The surface covered by this binder was made mostly of loops on a bacterial acetamidase. One stretch supplied methionine, phenylalanine and proline side chains with arginines among them, and a neighboring patch presented more prolines beside polar residues.

Target sequence: MSVAKPYKTIHNCPNCKQLHPHWDCSLAPALVVKPGEIFSLTSPDASNGLLTRQSTSTDMARIDYNKLDPLCGPVFVEGAQVGDVLKVEVLDLELGAWGWTGLIPGFGLLHDEFPQAYLQTFDLTGDSVEILGERFALNPMMGVLGTAPRMRGEFPSIAPTVAGGNIDVRYLQAGATLYLPVFNEGALLSGGDGHGLQGEGEVSGAAIEAPMTSTLRVEILRGTALAAPVLDMSTRNYPETEYRNFLGIGPDLMAAARDATRYAIDALAAVHNIDPHVAYAVFGMVAELRIHEVVDQPNWVVGCMLPRRLFGAV

Starting design, a 70-residue helical minibinder: MKINIRKIETVEDEQEAMKVVSEFLGIPSSEAYFVVHTLKKLGKDNLLDDLKENYDDVFSEEDLSELIEF

The two are predicted to dock like this:
Amino acid sequence: MSVAKPYKTIHNCPNCKQLHPHWDCSLAPALVVKPGEIFSLTSPDASNGLLTRQSTSTDMARIDYNKLDPLCGPVFVEGAQVGDVLKVEVLDLELGAWGWTGLIPGFGLLHDEFPQAYLQTFDLTGDSVEILGERFALNPMMGVLGTAPRMRGEFPSIAPTVAGGNIDVRYLQAGATLYLPVFNEGALLSGGDGHGLQGEGEVSGAAIEAPMTSTLRVEILRGTALAAPVLDMSTRNYPETEYRNFLGIGPDLMAAARDATRYAIDALAAVHNIDPHVAYAVFGMVAELRIHEVVDQPNWVVGCMLPRRLFGAV
Amino acid sequence: MKINIRKIETVEDEQEAMKVVSEFLGIPSSEAYFVVHTLKKLGKDNLLDDLKENYDDVFSEEDLSELIEF
């Protein structure tokens, strides 16, 4: 049987008025859902209309990256409490008809070496795009998915945190499951920043940025604590991606790598009821360490990934 | 070691401040992001109340004076 055409969307985030470039735990919810309900978020491209199909590199030169990545939400999950874990299943991702990539001055790994703005637009109505004369299959993912942070105030959407957010993990695709710590009643989940195709690391500062409708389902897990997001990756588009992926997020790549590894060690040791140093020894044989993004200043995202079968059957 | 709020100008300055806060408060550097961001806005928000709500018994006005140069 082919992939089921889609979930009857029970709720949609209909109100672009909740589109803002900040995490803020005081925002009124745009949508209220019960655990198990299927809903969708329809997000604009990362520029929120500052760029269009007709835009040029000159228009990109005027972009203030602090106004990028509008958040769609927040979604209040009935029954979610501080200390819970929110399980977020990504059921389907539908790209809009167009997208863009480019170089935003001051942004990207090598922004100091390549300061000139650049913009390229794409038609996304097919299943692939042309890049330097070669065809690449589109591979949609959510760039932003997170819960509201515990501290009051407005926090930029660009920087990922322990609450998730703009984590830009290319594997956050249809069929994946993201686990997020809950810091506020109702979790207050938001998402956006749809990508048509992203390289690991997102090193130039942008993927193929696109409007997207994301279809999600949430559940609440109690009695389990998370220090940072965990992603159960799907083999749907990357056959060798049957991993549980523990994220380390912070301003120093080495520290982020150490955090990701610590979180994974603790989880593996707990599941097998073994000493952490024994669990740690396993990592040199079967763990993967990956830089998922290195551009969403001031924070970077590193994943420490273990085969999912080490954590038992799904 | 003290953080001078008026000297946090670059991404690298912000990242260094996060390391200092992380060490001082004993929290992950990724959580120090929220603290540094709030400190940069000191005077608009009641930082101590926010920190007290989220990090009971960790942070006081005396701690601020030891950590921060305004």
């Amino acid at each position: 049987m082919s992939v089921a055409k889609p979930y009857k969307t029970i709720h949609n985030c209909p109100n672009c008025k909740q589109l803002h470039p900040h995490w803020d735990c005081s925002l009124a919810p745009a949508l209220v859902v019960k655990p198990g309900e299927i809903f969708s978020l329809t997000s604009p491209d990362a520029s929120n209309g500052l760029l269009t199909r007709q835009s040029t590199s000159t228009d990109m030169a005027r972009i203030d990256y602090n106004k990028l990545d509008p958040l769609c939400g927040p979604v209040f999950v009935e029954g979610a409490q501080v200390g819970d874990v929110l399980k977020v299943e990504v059921l389907d991702l539908e790209l809009g008809a167009w997208g863009w990539t480019g170089l935003i001055p001051g942004f990207g790994l090598l922004h100091d070496e390549f300061p000139q703005a650049y913009l390229q637009t794409f038609d996304l109505t097919g299943d692939s795009v042309e890049i330097l004369g070669e065809r690449f299959a589109l591979n949609p993912m959510m760039g932003v998915l997170g819960t509201a942070p515990r501290m009051r105030g407005e926090f930029p959407s660009i920087a990922p945190t322990v609450a998730g957010g703009n984590i830009d993990v290319r594997y956050l695709q249809a069929g994946a499951t993201l686990y997020l710590p809950v810091f506020n009643e109702g979790a207050l989940l938001s998402g956006g920043d749809g990508h048509g195709l992203q390289g690991e690391g997102e090193v130039s500062g942008a993927a193929i940025e696109a409007p997207m409708t994301s279809t999600l389902r949430v559940e609440i897990l109690r009695g389990t604590a998370l220090a940072a997001p965990v992603l159960d990756m799907s083999t749907r588009n990357y056959p060798e991606t049957e991993y549980r992926n523990f994220l380390g997020i912070g301003p120093d790549l080495m520290a982020a790598a150490r955090d990701a590894t610590r979180y994974a060690i603790d989880a593996l040791a707990a599941v097998h009821n073994i000493d952490p140093h024994v669990a740690y020894a396993v990592f040199g044989m079967v763990a993967e360490l990956r830089i998922h993004e290195v551009v969403d200043q001031p924070n970077w995202v590193v994943g420490c990934m273990l085969p999912r079968r080490l954590f038992g059957a799904v | 070691m003290k953080i001078n709020i008026r000297k946090i100008e670059t991404v690298e300055d912000e990242q260094e401040a996060m390391k200092v806060v992380s060490e001082f408060l004993g929290i992950p550097s990724s959580e120090a992001y929220f603290v540094v961001h709030t400190l940069k806005k000191l005077g608009k928000d009641n930082l101590l109340d926010d920190l007290k709500e989220n990090y009971d018994d960790v942070f006081s006005e005396e701690d601020l004076s030891e950590l921060i140069e305004f």

All structures were computed, and every verdict on binding came from a prediction for the interface, not from measurement. Binder helix 1 lay against the target's Pro251 and Pro298, helix 2 ran along the target loop from Pro149 to Val162, and helix 3 met Arg150, Met151 and Arg152. Every residue numbered above 70 here belonged to the target. Each mutant was made from the baseline, the best design up to that point, and compared with it.

The first mutant combined Q15D, L51W and N54V. In helix 1, Gln15 had rested against the target's Pro251 and Pro298 and hydrogen-bonded to the Pro298 backbone. In helix 3, Leu51 had touched Met151, and Asn54 both Arg150 and Met151. The mutant ranked far worse, and no reliable binding pose emerged. Aspartate is shorter than glutamine and cannot donate a hydrogen bond, which may have mattered, but the helix 3 mutations could not be excluded.

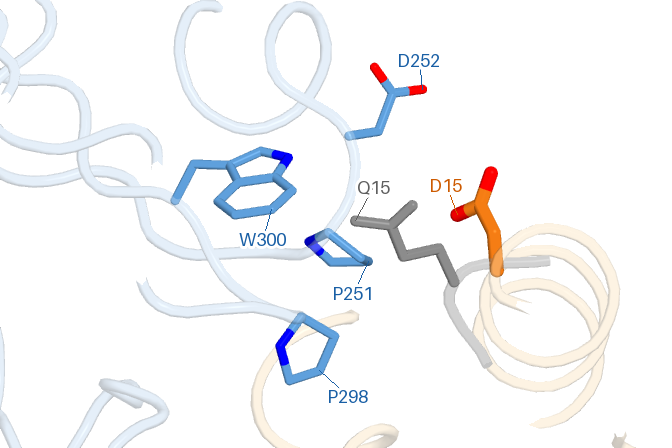
Q15D near Pro251, Asp252, Pro298 and Trp300, with the old side chain in gray, the new one in orange and target residues in blue. Throughout, dashed lines are the polar contacts of just the one model drawn; a bond that most other predictions lack is treated as absent in the text.

E14Q removed the charge from a helix 1 glutamate that lay against the target's Pro298. The mutation was predicted to be tolerated, with no gain, and was not kept. Gln14 made the same contact, suggesting that the proline was met by the carbons of the side chain and that the charge counted for little.

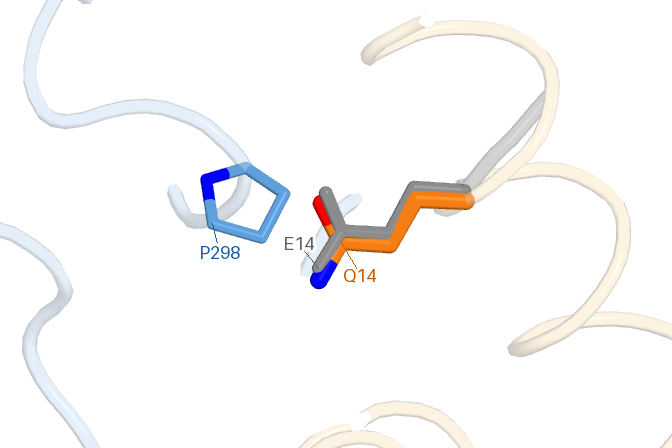
E14Q beside the target's Pro298.

L42G stripped the side chain from a binder loop residue that had no persistent contact with the target. The mutant scored level with the baseline and was set aside. Gly42 also stayed clear of the target, and although the binder's Asn54 lost its contact with Met151, there was no apparent cost.

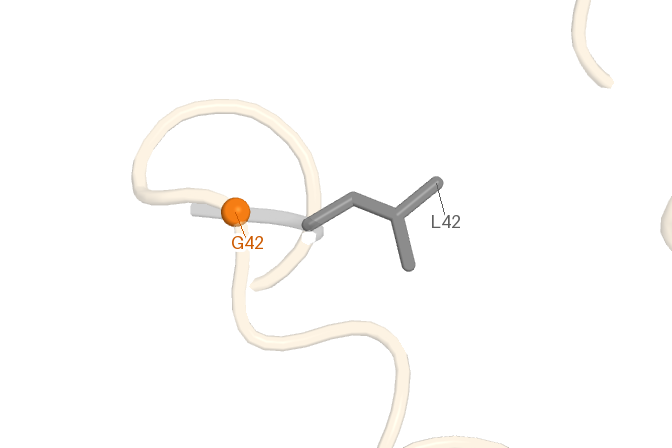
L42G, with no target residue near enough to be drawn.

Next came E14W, E31V and F34M. Glu14 had touched Pro298, and in helix 2 Glu31 had touched Val162, while Phe34 sat among the target's Pro149, Met151, Phe155 and Thr161. This mutant was predicted to impair binding severely, and its placement on the target was uncertain. A flexible methionine may have filled that largely nonpolar site less well than a flat ring, though the other mutations could have contributed.

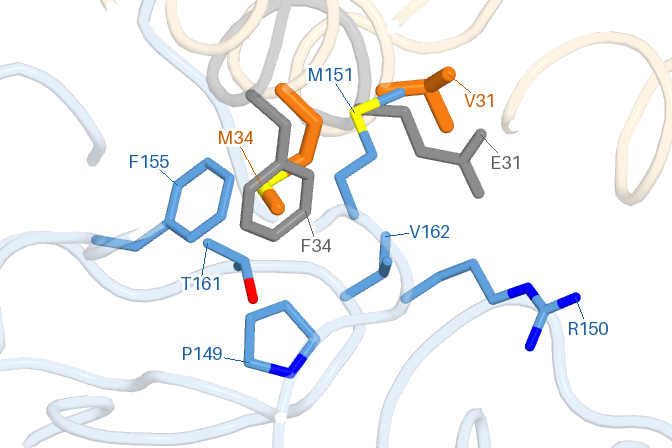
F34M and E31V with the target's Pro149, Arg150, Met151, Phe155, Thr161 and Val162.

M18D, Y33K and F34I were tried together. Met18 of helix 1 had leaned on the target's Pro251 and Pro298, Tyr33 of helix 2 on Ala159, Thr161 and Pro298, and Phe34 on the site beside Phe155. The combination scored far below the baseline and gave no trustworthy pose. It put charges against prolines and removed two aromatic rings, any of which could have undermined the packing.

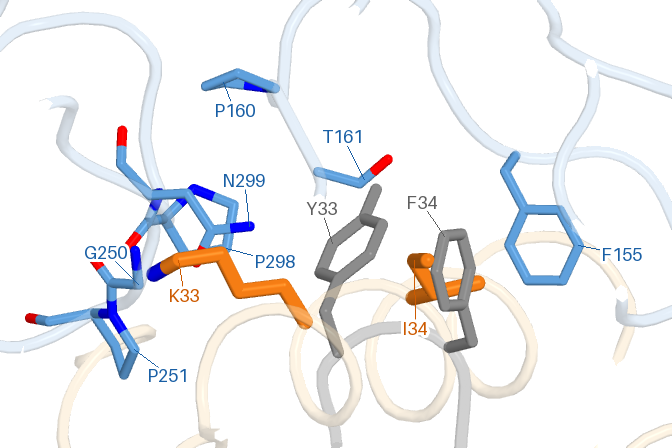
Y33K and F34I overlaid on the baseline pose, near the target's Phe155, Pro160, Thr161, Pro251 and Pro298.

The same positions were then changed by M18F, Y33F and F34T, again replacing the methionine on the two prolines, the tyrosine by Ala159 and Pro298, and the ring next to Phe155. The mutant underperformed in silico, and no dependable pose was found. Every mutant so far that lacked a ring at binder position 34 had ranked lower, hinting at a need for one, although none had changed that position alone.

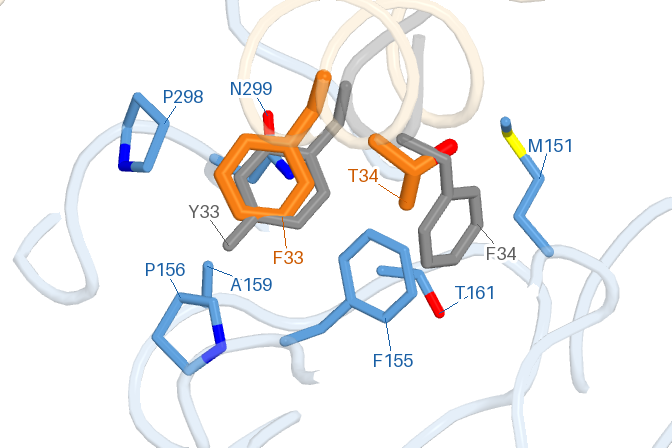
Y33F and F34T with the target's Met151, Phe155, Pro156, Ala159, Thr161 and Pro298.

Another mutant carried T38V, N54E and Y55E. Thr38 of helix 2 had touched the target's Met151, and Asn54 and Tyr55 of helix 3 had both lain against Arg150 and Met151. It ranked about the same as the baseline, which stayed in place. Val38, similar in shape to threonine, kept the Met151 contact. Neither new glutamate engaged the target steadily despite the nearby arginines, and the salt bridge from the binder's Glu53 to Arg152 disappeared. These helix 3 contacts seemed to contribute little.

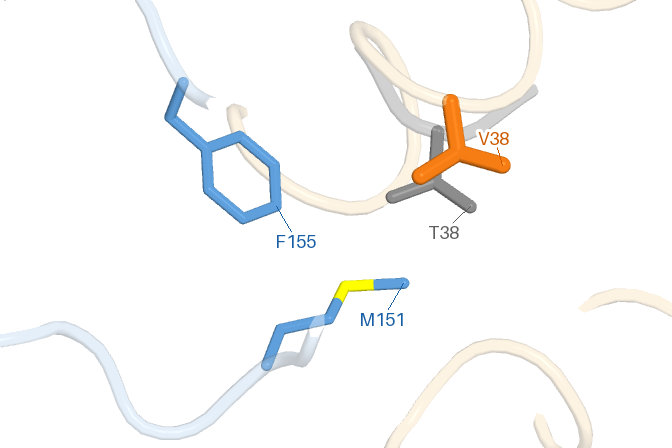
T38V beside the target's Met151 and Phe155.

D50S, L51R and Y55W all fell in helix 3. Asp50 had only grazed the target's Met151 and Arg152, Leu51 had touched Met151, and Tyr55 had touched Arg150 and Met151. The set was predicted to be neutral and was not carried forward. None of the new residues held a lasting contact, and Glu53 and Asn54 lost theirs too. That so much could be shed without penalty suggested that helices 1 and 2 carried the interface.

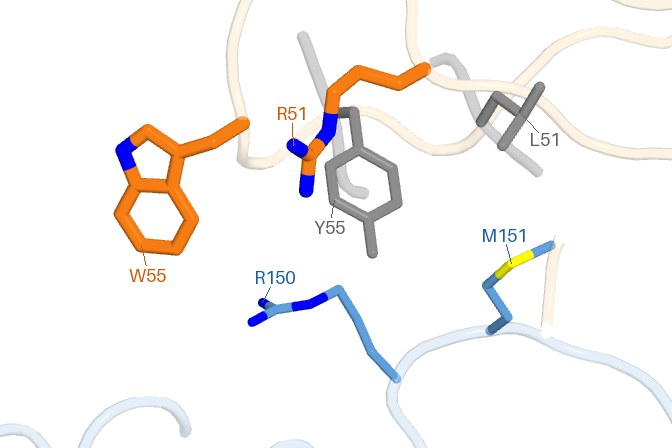
Y55W and L51R near the target's Arg150 and Met151.

F34Y added a hydroxyl to the helix 2 ring that sat among the target's Pro149, Met151, Phe155 and Thr161. The mutation was predicted to improve binding, and the mutant became the baseline. Tyr34 kept those neighbors and hydrogen-bonded to Thr161. Elsewhere, the binder's Lys19 formed a salt bridge with Asp252, Pro28 met Val162, and Ser30 bonded to the Val162 backbone, while Tyr33 let go of Thr161 and Asn54 of Arg150. Tyrosine probably suited a nonpolar site with a polar rim, and the gain may have come partly from the binder settling differently.

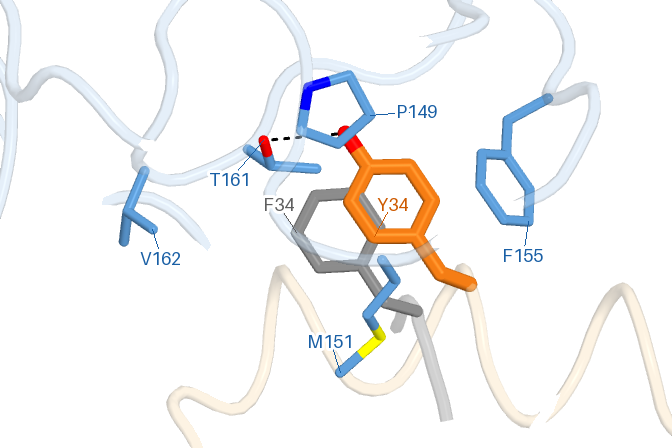
F34Y among the target's Pro149, Met151, Phe155, Thr161 and Val162.

S29T added a methyl group to a helix 2 serine that touched the target's Pro251. The ranking was essentially unchanged, so serine stayed. Thr29 made the same contact, and the methyl apparently found nothing further to do.

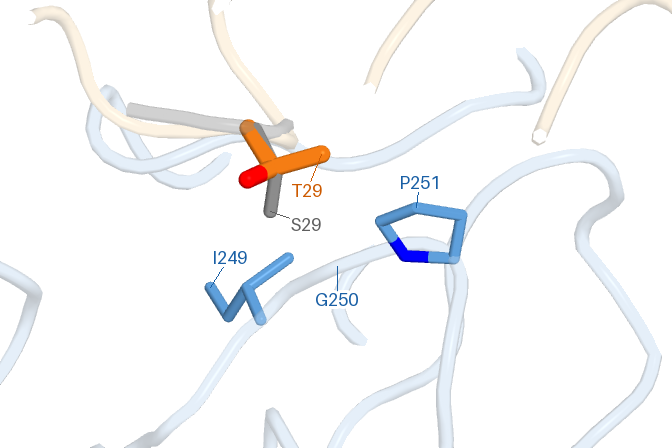
S29T near the target's Ile249, Gly250 and Pro251.

M18F, Y34F and K41H followed. Met18 had lain on Pro251 and Pro298, Tyr34 had filled its site and bonded to Thr161, and Lys41 of helix 2 had just brushed the target's Glu154. The mutant was predicted to be highly damaging to binding, with no credible pose. Phe34 had supported a pose in the starting design, so its return seemed an incomplete explanation. A rigid ring at position 18 may have fitted poorly against the prolines, though this was not isolated.

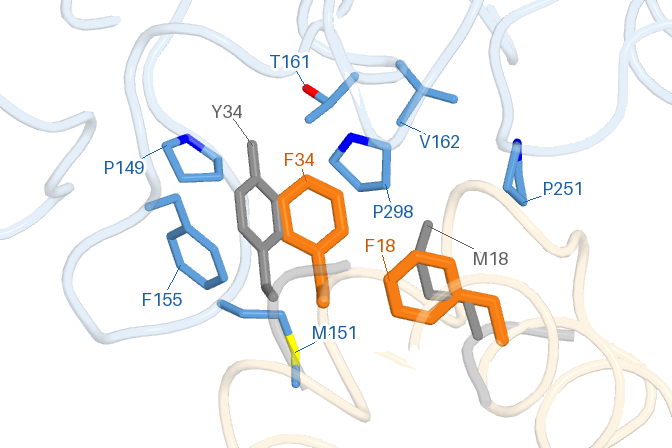
Y34F and M18F with the target's Pro149, Met151, Phe155, Thr161, Pro251 and Pro298.

The next mutant joined M18Y, E31R and D57E. Met18 had rested on the two prolines, and in this baseline Glu31 touched Val162 and formed a salt bridge with the target's Arg150. Asp57, in a binder loop, had no regular target contact. The mutant ranked far worse and could not be placed with confidence. Arg31 would have set a positive charge beside Arg150, and position 18 again held a ring, so either was a plausible cause.

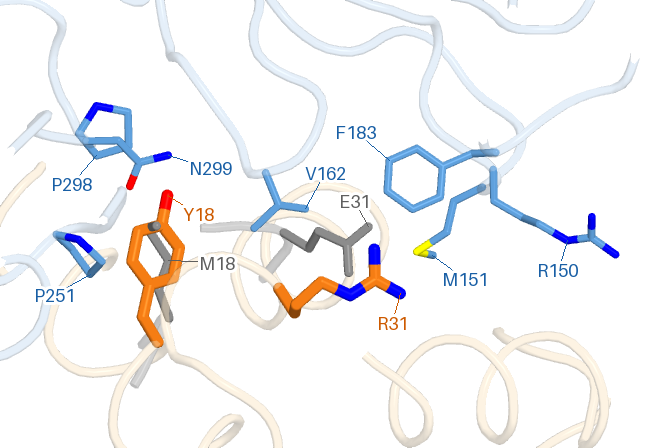
M18Y and E31R with the target's Arg150, Met151, Val162, Pro251, Pro298 and Asn299.

M18Q was paired with D50A, changing the methionine on the target's Pro251 and Pro298 and a helix 3 aspartate that by then made no steady contact. The pair outperformed the baseline in silico, and both mutations were kept. Gln18 stayed against Pro251 and hydrogen-bonded to the target's Asn299, whereas Ala50 only skimmed Met151. Glutamine, about as long and flexible as methionine but with a polar tip, was the likelier source of the gain, though neither mutation was tested alone.

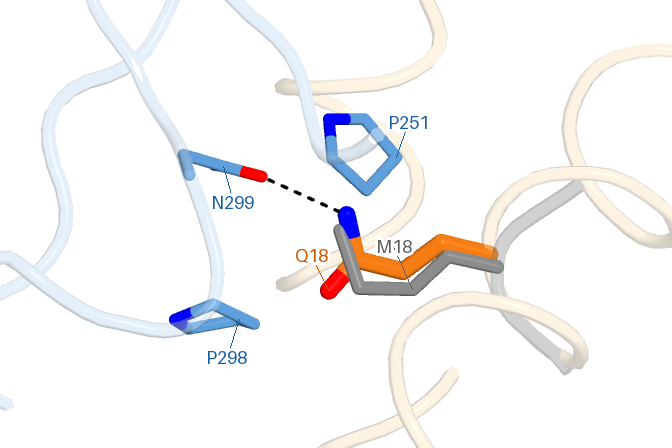
M18Q beside the target's Pro251, Pro298 and Asn299.

H37Y, L39A and N54T were then combined. In helix 2, His37 had lain against the target's Phe155 and Pro156, and Leu39 had made no sustained target contact. Asn54 had touched Met151 and bonded to the Arg152 backbone. The mutant scored above the baseline and replaced it. Tyr37 kept both neighbors, Ala39 remained out of contact, and Thr54 lay against Arg150 and Met151 without the backbone bond. The binder's Tyr34 lost its Met151 contact and its hydrogen bond to Thr161. A larger ring at position 37 may have covered Phe155 and Pro156 better, but the contacts did not clearly explain the gain.

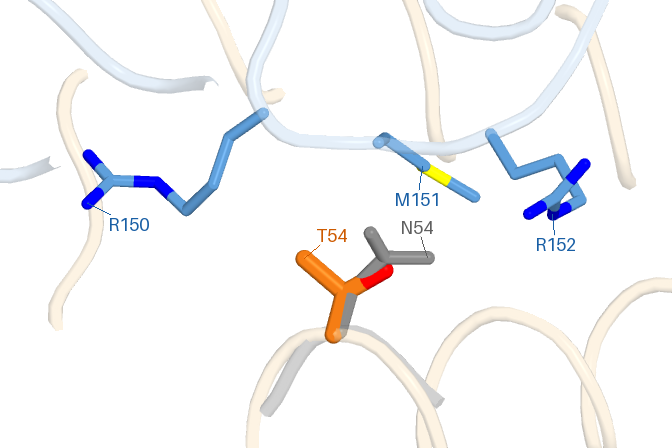
N54T near the target's Arg150, Met151 and Arg152.

S30R, V35Y and T38I each enlarged a helix 2 residue. Ser30 had nestled against the target's Thr161 and Ile249, bonding to the Val162 backbone and, through its own backbone, to Asn299. Val35 and Thr38 had both touched Met151. The mutant underperformed heavily in silico and yielded no convincing pose. Arginine probably could not fit the close quarters around Ser30, although added bulk at Met151 may also have interfered.

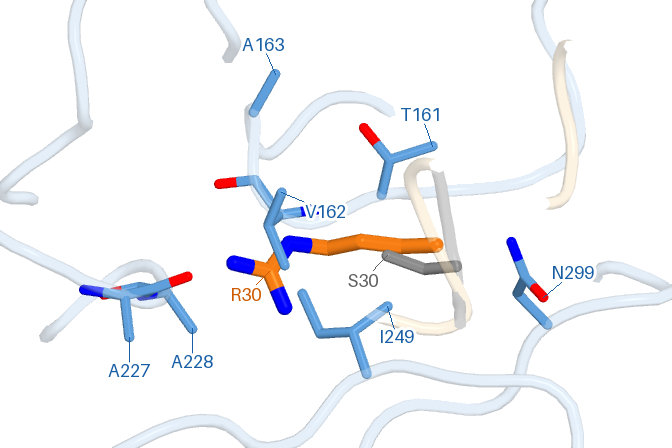
S30R overlaid on the baseline pose, near the target's Thr161, Val162, Ile249 and Asn299.

I8V, E14M and T38Q came together in one mutant. Ile8, in a binder loop, had no stable target contact, Glu14 had touched Pro298, and Thr38 had touched Met151. The combination was predicted to be advantageous and became the baseline. Val8 stayed off the target, and Met14 offered Pro298 a nonpolar side chain. Gln38 kept Met151, reached Phe155 and hydrogen-bonded to the Arg152 backbone. Its longer reach and amide tip offered a reasonable explanation, though the credit could not be divided among the mutations.

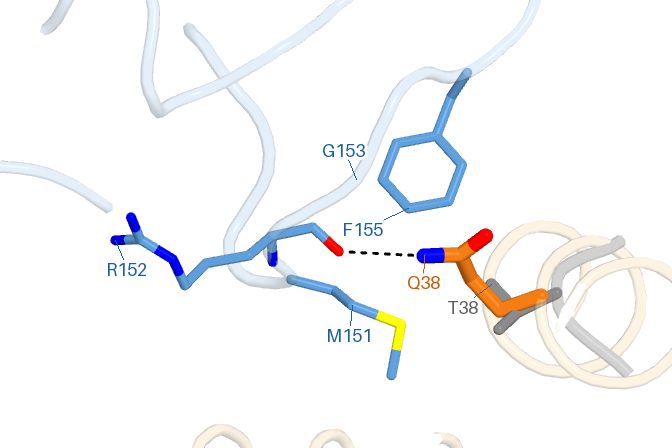
T38Q with the target's Met151, Arg152, Gly153 and Phe155.

That mutant was the best design overall. It carried I8V, E14M, M18Q, F34Y, H37Y, T38Q, L39A, D50A and N54T, ranked far better than the start, and had a confidently predicted interface.

Final design: MKINIRKVETVEDMQEAQKVVSEFLGIPSSEAYYVVYQAKKLGKDNLLDALKETYDDVFSEEDLSELIEF

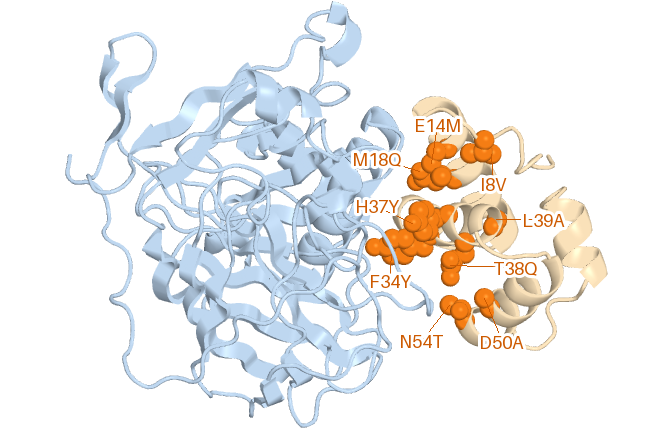
The final complex, with the target in pale blue, the binder in pale orange and side chains that differ from the start as orange spheres.

Taken together, the predictions favored an interface carried by binder helices 1 and 2. On helix 2, they favored an aromatic residue at position 34, with tyrosine ahead of phenylalanine, against the target's Pro149, Phe155 and Thr161. The best design flanked it with Tyr33 on Ala159 and Pro298 and Tyr37 on Phe155 and Pro156, and kept a small serine at position 30 and a glutamate at 31 opposite Arg150. On helix 1, Val11 and Met14 covered the target's Pro298. Glutamines at binder positions 15, 18 and 38 lay along nonpolar target side chains while hydrogen-bonding to the backbone or to Asn299. Helix 3 was more forgiving, and positions 14 and 29 accepted conservative changes.

The predictions argued against a ring or an aspartate at binder position 18, a nonaromatic residue at 34, arginine at 30 or 31, and aspartate at 15. Each of these appeared only alongside other mutations, so they stood as cautions and not as established causes.